# Substitutions in a minibinder against a thioesterase domain-containing protein

The binder covers a patch of β-strands and adjoining loops on the target, a thioesterase domain-containing protein from Alphaproteobacteria. Two helices of the 74-residue binder lie across this surface, which mixes hydrophobic, polar and charged side chains.

Target sequence: MTFDKRAYWQNLLTNTTPPEATAFLGFELIAFDPDAGWVDAAFTLPVQATNPGGDAQGGFVSAMLDEVMSLAGSIVQDGPAMSPTLQMTTSYIRPVPVGQRLIGRGECVRRGRAGIFTQGFLRREDGTLLAQATASCIPRAMPAGT

Starting binder: SSLIGDLERMLRSQSEALAKDLPDDPARAKALFDDIARGIKSDVEQYAADEEPGAIEFLERLARELRAELAPDQ

A model of the two together, with the target as the first chain:
């Protein structure tokens, strides 16, 4: 009867085929907490994500942050959910390499009635900050059959 | 948690990360923080305007305080 958030998200994120955009980013779930509203994940960008200087294009940096931040906004909802992004501000701190394992952290800051507020941080495995972001998104039920 | 408390936590997390990572470039840290604070204010105005009176004024005051702290040595 009661929706089991942890079981649902654990199964979805580890035992199903991810969306193609998620797979393109090299997403790998590390840990999450639907009660506290955070997600830790790894990313490894393919060479197709490079800018002319050989580092990740900013749009793909934002995409990695958006992935963990939207996921943080989804796991706090009551039921199978998604969190389409309304607005996102990304700060690009350092060049982001492709082909290396990066650590993304997404956090739901507030679940409001009209919108969900999130933040995120992208780091190298040694903890060096590469980028950070804030965003708002819409709470939305996942389509049936998922 | 209240909207004001959540906004404080978010602003502090963002400014602390900048301060820790850019201690020797306060002008850049302040510029990045100004963009962050502007984005948060816009989101609050659009998606949380009715949730708590005084949240925008609090956000503006806290942002000024945290911005000033991004210049740790004078």
């Amino acid at each position: 009867m009661t929706f089991d958030k942890r079981a649902y998200w654990q199964n979805l994120l580890t035992n199903t085929t991810p969306p193609e955009a998620t797979a393109f980013l090299g997403f790998e779930l590390i840990a999450f907490d639907p009660d506290a509203g955070w997600v830790d994940a790894a990313f490894t960008l393919p060479v197709q994500a490079t800018n002319p200087g050989g580092d990740a294009q900013g749009g793909f940096v934002s995409a990695m942050l958006d992935e963990v931040m939207s996921l943080a906004g989804s796991i706090v909802q009551d039921g199978p959910a998604m969190s389409p992004t309304l607005q996102m501000t990304t700060s690009y701190i350092r060049p982001v390499p492709v082909g290396q394992r990066l650590i993304g952290r997404g956090e739901c800051v507030r679940r409001g009635r009209a919108g969900i507020f999130t933040q995120g941080f992208l780091r190298r495995e040694d903890g060096t900050l590469l980028a950070q972001a804030t965003a708002s998104c819409i709470p939305r039920a996942m389509p049936a059959g998922t | 948690s209240s909207l004001i408390g959540d906004l404080e936590r978010m602003l502090r997390s963002q400014s602390e990360a900048l301060a820790k990572d850019l201690p020797d470039d306060p002008a850049r840290a302040k510029a990045l923080f100004d963009d962050i604070a502007r984005g948060i204010k816009s989101d609050v105005e659009q998606y949380a305007a009715d949730e708590e009176p005084g949240a925008i004024e609090f956000l503006e005051r806290l942002a000024r305080e945290l911005r000033a702290e991004l210049a740790p040595d004078q």

All structures and binding outcomes here are computed predictions, not measurements. Each step modifies the parent, the best design so far, which is retained unless stated otherwise. Substitutions are always in the binder, and every residue numbered above 74 belongs to the target.

## Step 1: A17T+A48G

A17, in helix 1, rests on target F121, and loop residue A48 rests on F117. The predicted outcome is a loss of binding. T17 keeps F121 and hydrogen-bonds to Q132, but G48 makes no stable contact, and binder D21 loses its salt bridge to R94. Either substitution could be responsible.

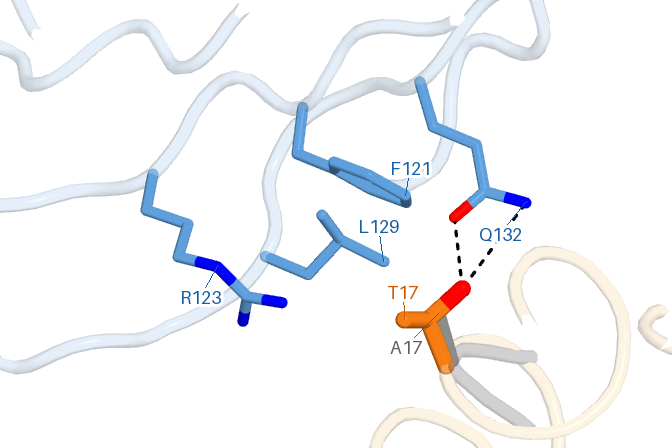
A17T near target F121, R123, L129 and Q132, with the old side chain gray, the new one orange and target residues blue. Each close-up shows one of several predicted models, with close polar atoms joined by dashes; the description keeps to bonds found in a majority of the models.

## Step 2: L32Y

L32, in helix 2, lies against target S91. The model estimates that L32Y greatly diminishes binding. The binder shifts, Y32 hydrogen-bonds to R140, and binder R28 loses its bond to the Y92 backbone. The larger ring probably does not fit the leucine's place.

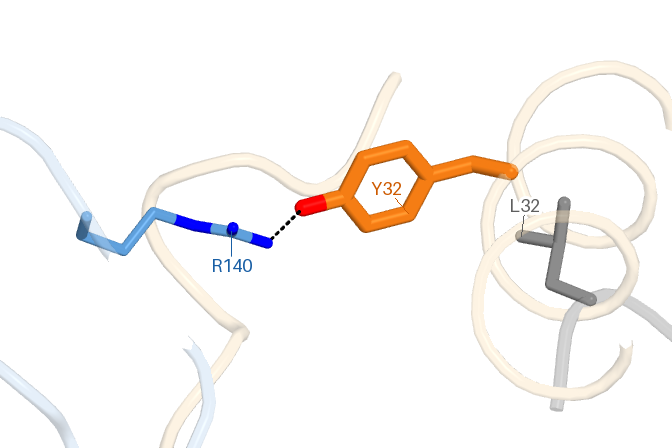
L32Y and target R140, with the old binder overlaid on the new pose.

## Step 3: D6E

D6, in helix 1, sits against target R110 and forms a salt bridge with it. For the D6E variant, predicted binding deteriorates sharply. E6 keeps the bridge and adds contact with V109, while binder R9 loses its hydrogen bond to the V109 backbone. These changes hardly explain so large a loss, although the extra methylene may strain the fit.

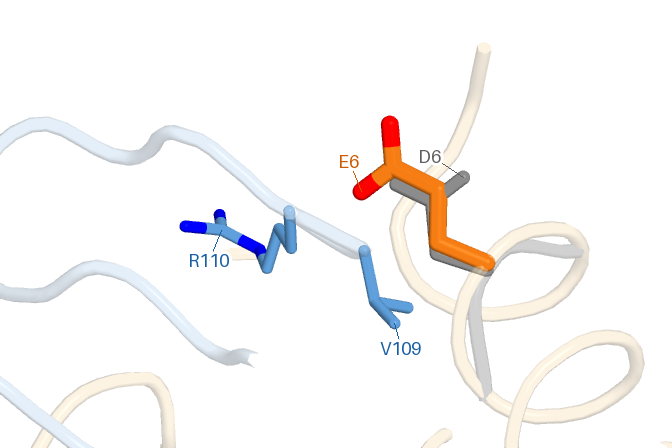
D6E beside target V109 and R110.

## Step 4: S2E+A17V

S2, near the N-terminus, grazes target R110, and A17 rests on F121. The computed effect is strongly unfavorable for binding. The model cannot place this variant reliably, so no contacts distinguish the added charge from the added bulk as a cause.

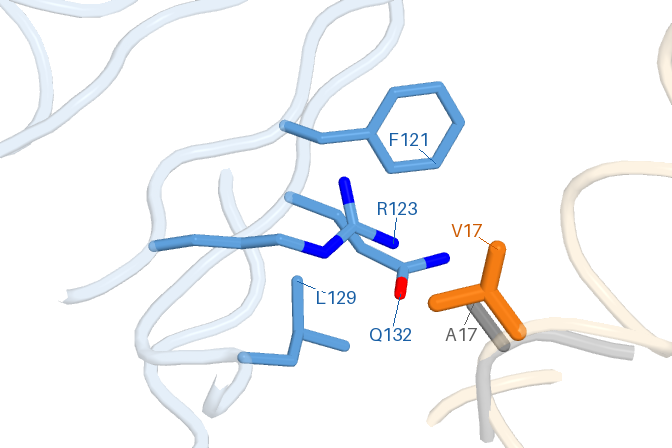
A17V near target F121, R123, L129 and Q132.

## Step 5: G39Y+E51D

G39, in helix 2, is only just within reach of target Q87 and T89, while loop residue E51 forms a salt bridge with R110. Set against the parent, this variant is inferior in predicted binding. Y39 lies on T89, and D51 pairs with both R110 and R113. The added contacts do not explain the decline.

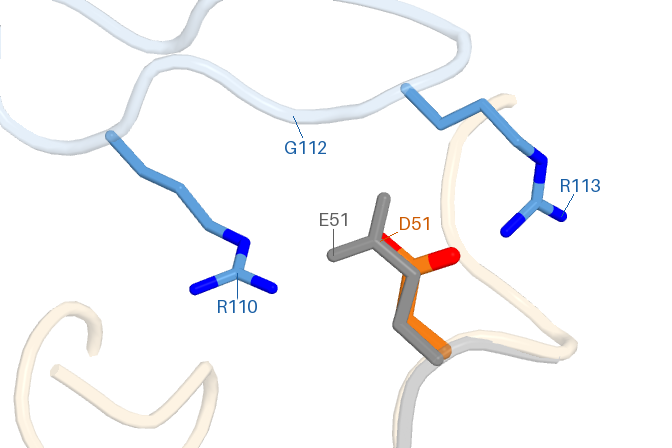
E51D with target R110, G112 and R113.

## Step 6: M10V

M10, in helix 1, contacts target V109 and T134. The predicted outcome is no real change in binding. V10 keeps V109 and trades T134 for Q119, suggesting that a smaller hydrophobic side chain also serves here. M10 is retained.

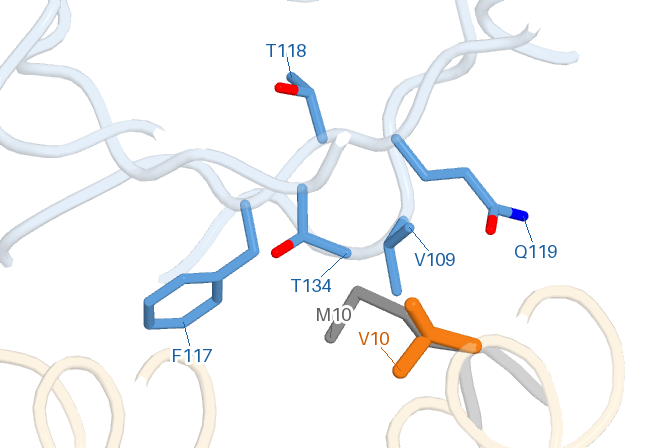
M10V among target V109, F117, Q119 and T134.

## Step 7: D21E

D21, in helix 1, pairs with target R94 and lies against L129. The model estimates that D21E boosts binding, and the variant becomes the parent. E21 keeps both contacts. Elsewhere, binder M10 settles against Q119, Q14 lies against Q132, and E51 hydrogen-bonds to the R113 backbone, while a few contacts disappear, including the R9 bond to V109. The longer acid may reach R94 while letting the helix seat better.

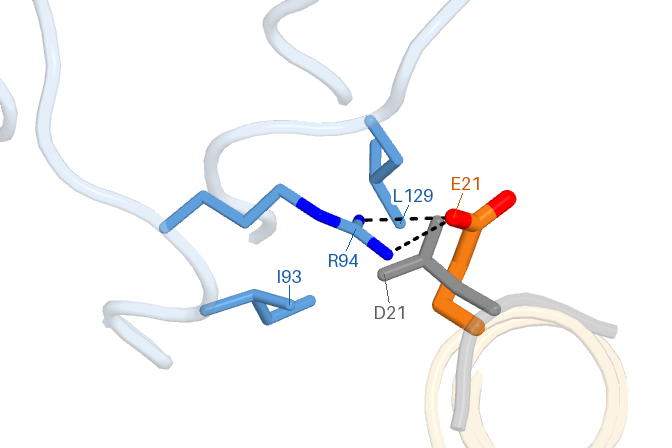
D21E beside target I93, R94 and L129.

## Step 8: D35K+I36V

Both positions are in helix 2, where D35 brushes target T89 and I36 lightly contacts T89, S91, Q132 and T134. Binding probably persists unchanged, and neither substitution is kept. K35 and V36 remain marginal contacts, which may be why a charge reversal and a smaller side chain are tolerated together.

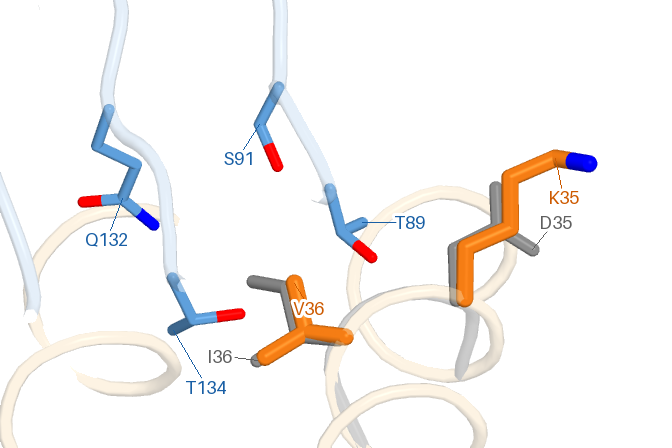
I36V and D35K near target T89, S91, Q132 and T134.

## Step 9: I4K+S13R

In helix 1, I4 makes no lasting target contact, and S13 skims target Q119 and F121. The computed effect is favorable for binding, and both substitutions pass into the parent. K4 stays off the target, whereas R13 forms a salt bridge with E107 and lies on F121. Arginine's long stem and charged tip suit an aromatic ring beside an acid, although this step does not separate the two substitutions.

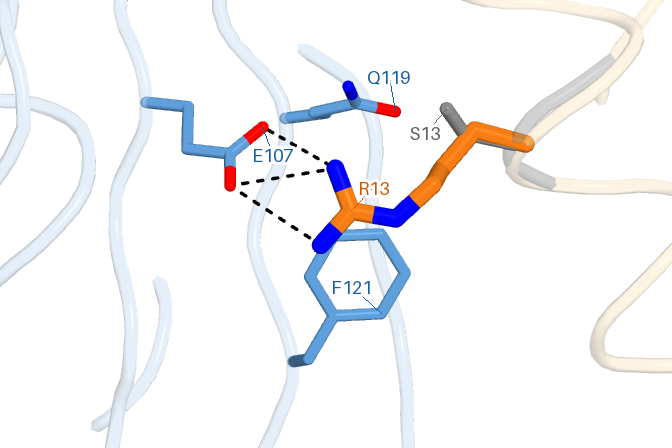
S13R with target E107, Q119 and F121.

## Step 10: L3R+D6E

L3 and D6 both lie against target R110, with D6 supplying a salt bridge. Set against the parent, the variant is far inferior in predicted binding. No dependable pose emerges. R3 may be repelled by R110, but D6E alone was already damaging in step 3.

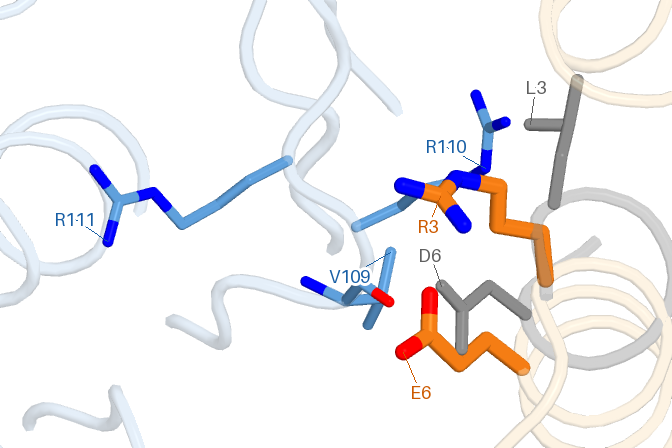
D6E and L3R near target V109, R110 and R111.

## Step 11: D6Y

D6 provides a short acidic partner for target R110. The predicted outcome of D6Y is a large loss of binding. The binder's placement becomes uncertain, plausibly because tyrosine both removes the charge and adds bulk.

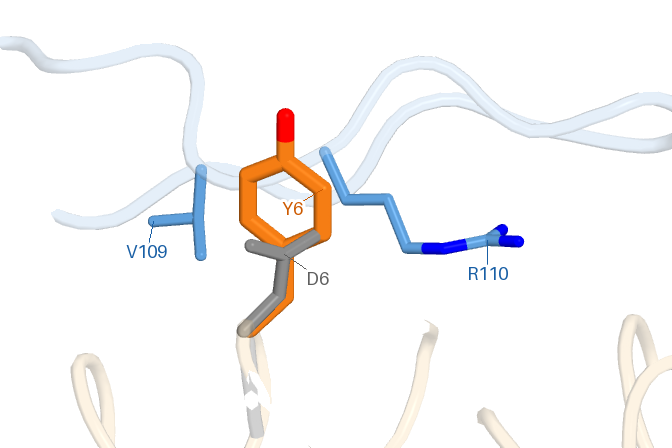
D6Y near target V109 and R110.

## Step 12: D6N+D50N

D6 pairs with target R110, and loop residue D50 grazes R113. The model estimates that this pair greatly diminishes binding. Neither asparagine holds a contact, the binder moves, and its S1 and L3 leave R110 while I40 leaves T134. Asparagine is close to aspartate in size, so lost charge is the likely cause, though both positions may contribute.

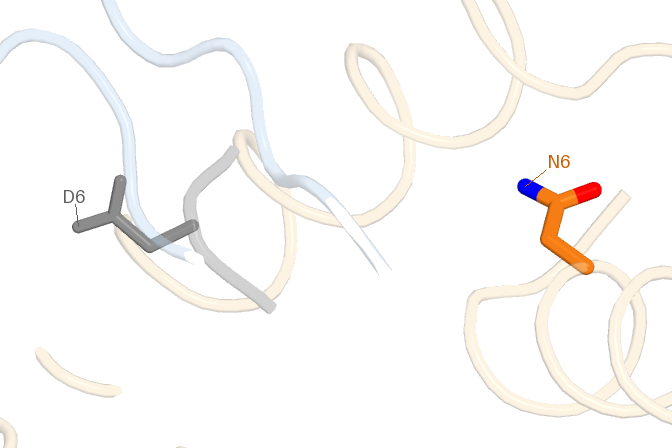
D6N, with the old binder overlaid on the new pose and no target residue near enough to draw.

## Step 13: R13L

R13 forms a salt bridge with target E107 and lies on F121. For the R13L variant, binding probably deteriorates. L13 only brushes E107, Q119 and F121. Leucine lacks arginine's charge and reach, which supports R13 as a contributor to the predicted gain in step 9.

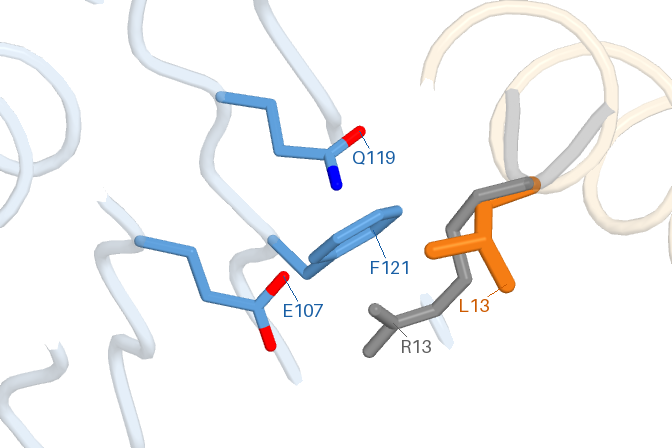
R13L with target E107, Q119 and F121.

## Step 14: S1D+E21V

S1 makes a backbone hydrogen bond to target R110, while E21 pairs with R94 and contacts L129. The computed effect is unfavorable for binding. D1 keeps its bond, and V21 contacts I93 and L129 and bonds to R94 through its backbone. The missing salt bridge is a likely cost, though S1D is not excluded.

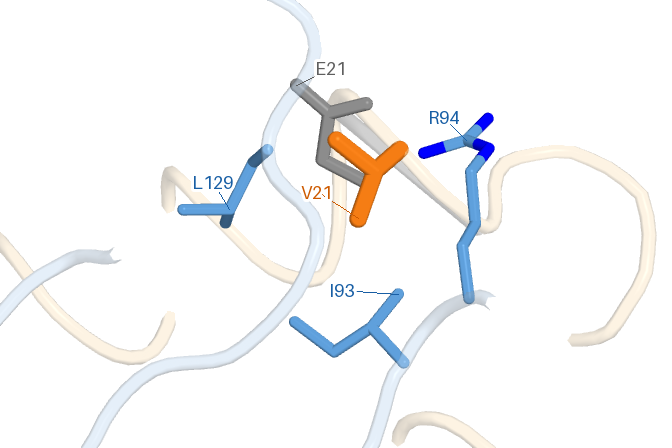
E21V beside target I93, R94 and L129.

## Step 15: Q14H+D50W

Q14, in helix 1, hydrogen-bonds to target Q119, Q132 and the A133 backbone and lies against Q132 and T134, while D50 grazes R113. Set against the parent, the variant is far inferior in predicted binding. H14 still bonds to Q119 and Q132 and gains F121, but loses the A133 bond and its own backbone bond to Q132. W50 rests on A114. A rigid ring may be unable to reproduce glutamine's network, but the tryptophan could also be at fault.

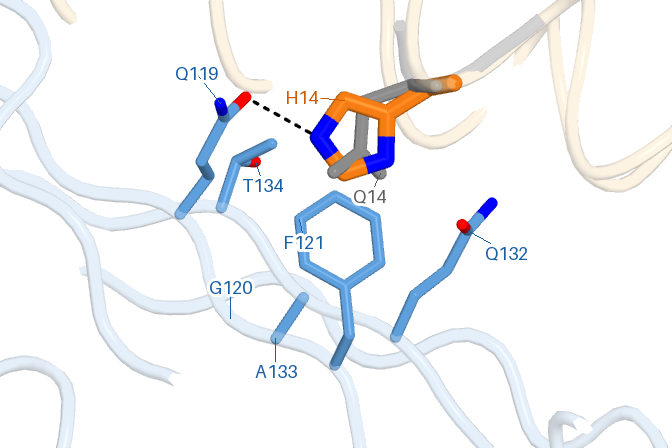
Q14H among target Q119, F121, Q132, A133 and T134.

## Step 16: D6E+E21K

D6 and E21 form salt bridges with target R110 and R94, respectively. The predicted outcome is a severe loss of binding. The model finds no reliable placement. K21 would put a positive charge near R94, but the previously damaging D6E could suffice.

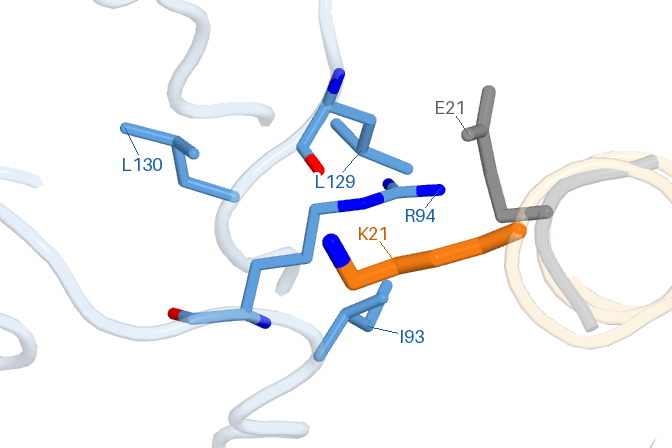
E21K near target I93, R94, L129 and L130, with the variant overlaid on the parent's pose.

## Step 17: A17V

In this parent, A17 only lightly contacts target L129 and Q132. The model estimates that A17V sharply diminishes binding. V17 presses on F121 and L129, while binder Q14 loses its packing and backbone bond with Q132 and its bond to A133. A β-branched side chain may displace this neighboring network, consistent with the losses in steps 1 and 4.

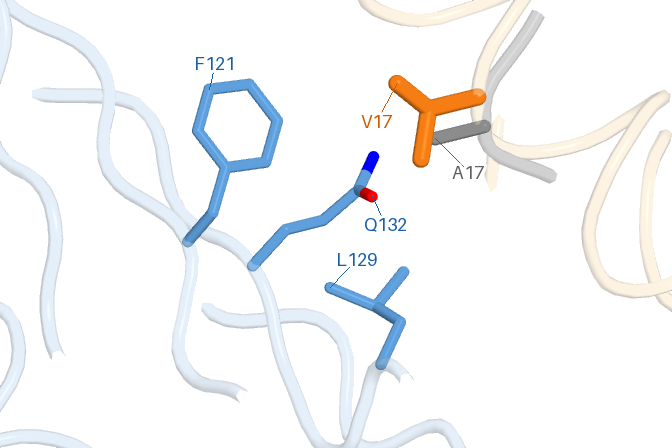
A17V with target F121, L129 and Q132.

## Step 18: E51S

E51 pairs with target R110 and hydrogen-bonds to the R113 backbone. For the E51S variant, predicted binding deteriorates steeply. S51 holds no stable contact, probably because serine is both short and uncharged.

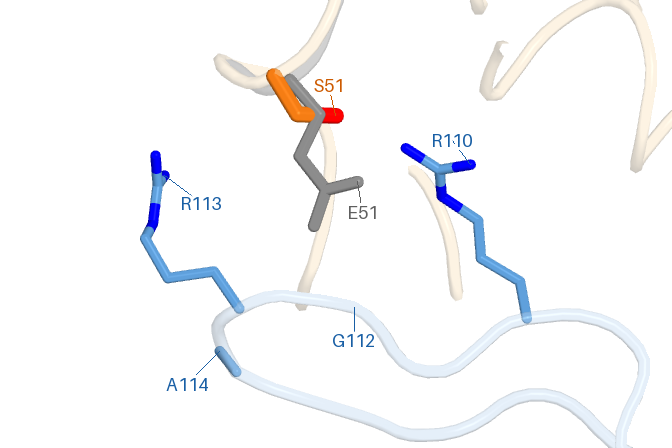
E51S near target R110, G112, R113 and A114.

## Final design and target preferences

The best design is the step 9 variant, I4K+S13R+D21E relative to the start. Its modelled interface is confident, and its predicted binding is far better than that of the starting binder.

Final binder: SSLKGDLERMLRRQSEALAKELPDDPARAKALFDDIARGIKSDVEQYAADEEPGAIEFLERLARELRAELAPDQ

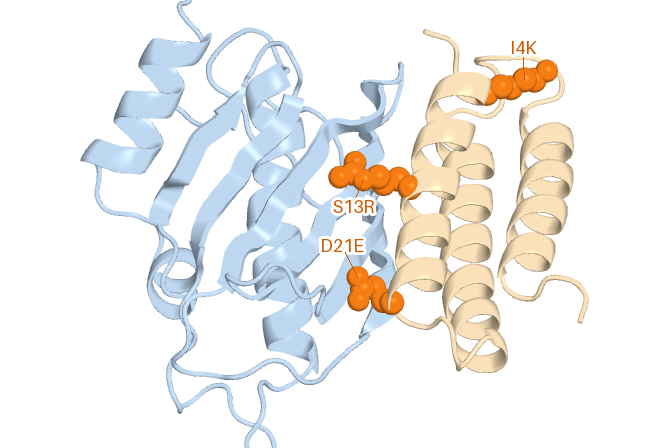
The final complex, with the target pale blue, the binder pale orange and side chains that differ from the start as orange spheres.

The predictions favor complementary charges of the right length. Target R110 is best met by binder D6 and E51, R94 by E21, and E107 by R13, which also covers F121. Position 6 appears especially strict, since even glutamate is poorly tolerated.

Between these charge pairs, the predictions favor Q14 for hydrogen bonding to target Q119, Q132 and A133, a small alanine at position 17, and methionine or valine at position 10 against V109. Along helix 2, the modelled interface includes binder R28 bonding to the Y92 and I93 backbone, D43 bonding to Q87 and S136, and hydrophobic contacts from L32, I40, V44 and Y47, although of these only L32 is varied. Positions 35 and 36 appear more permissive.

The changes to avoid, on these predictions, are removing the salt bridges, β-branching at position 17 and tyrosine at position 32. Extra contacts alone do not ensure better predicted binding.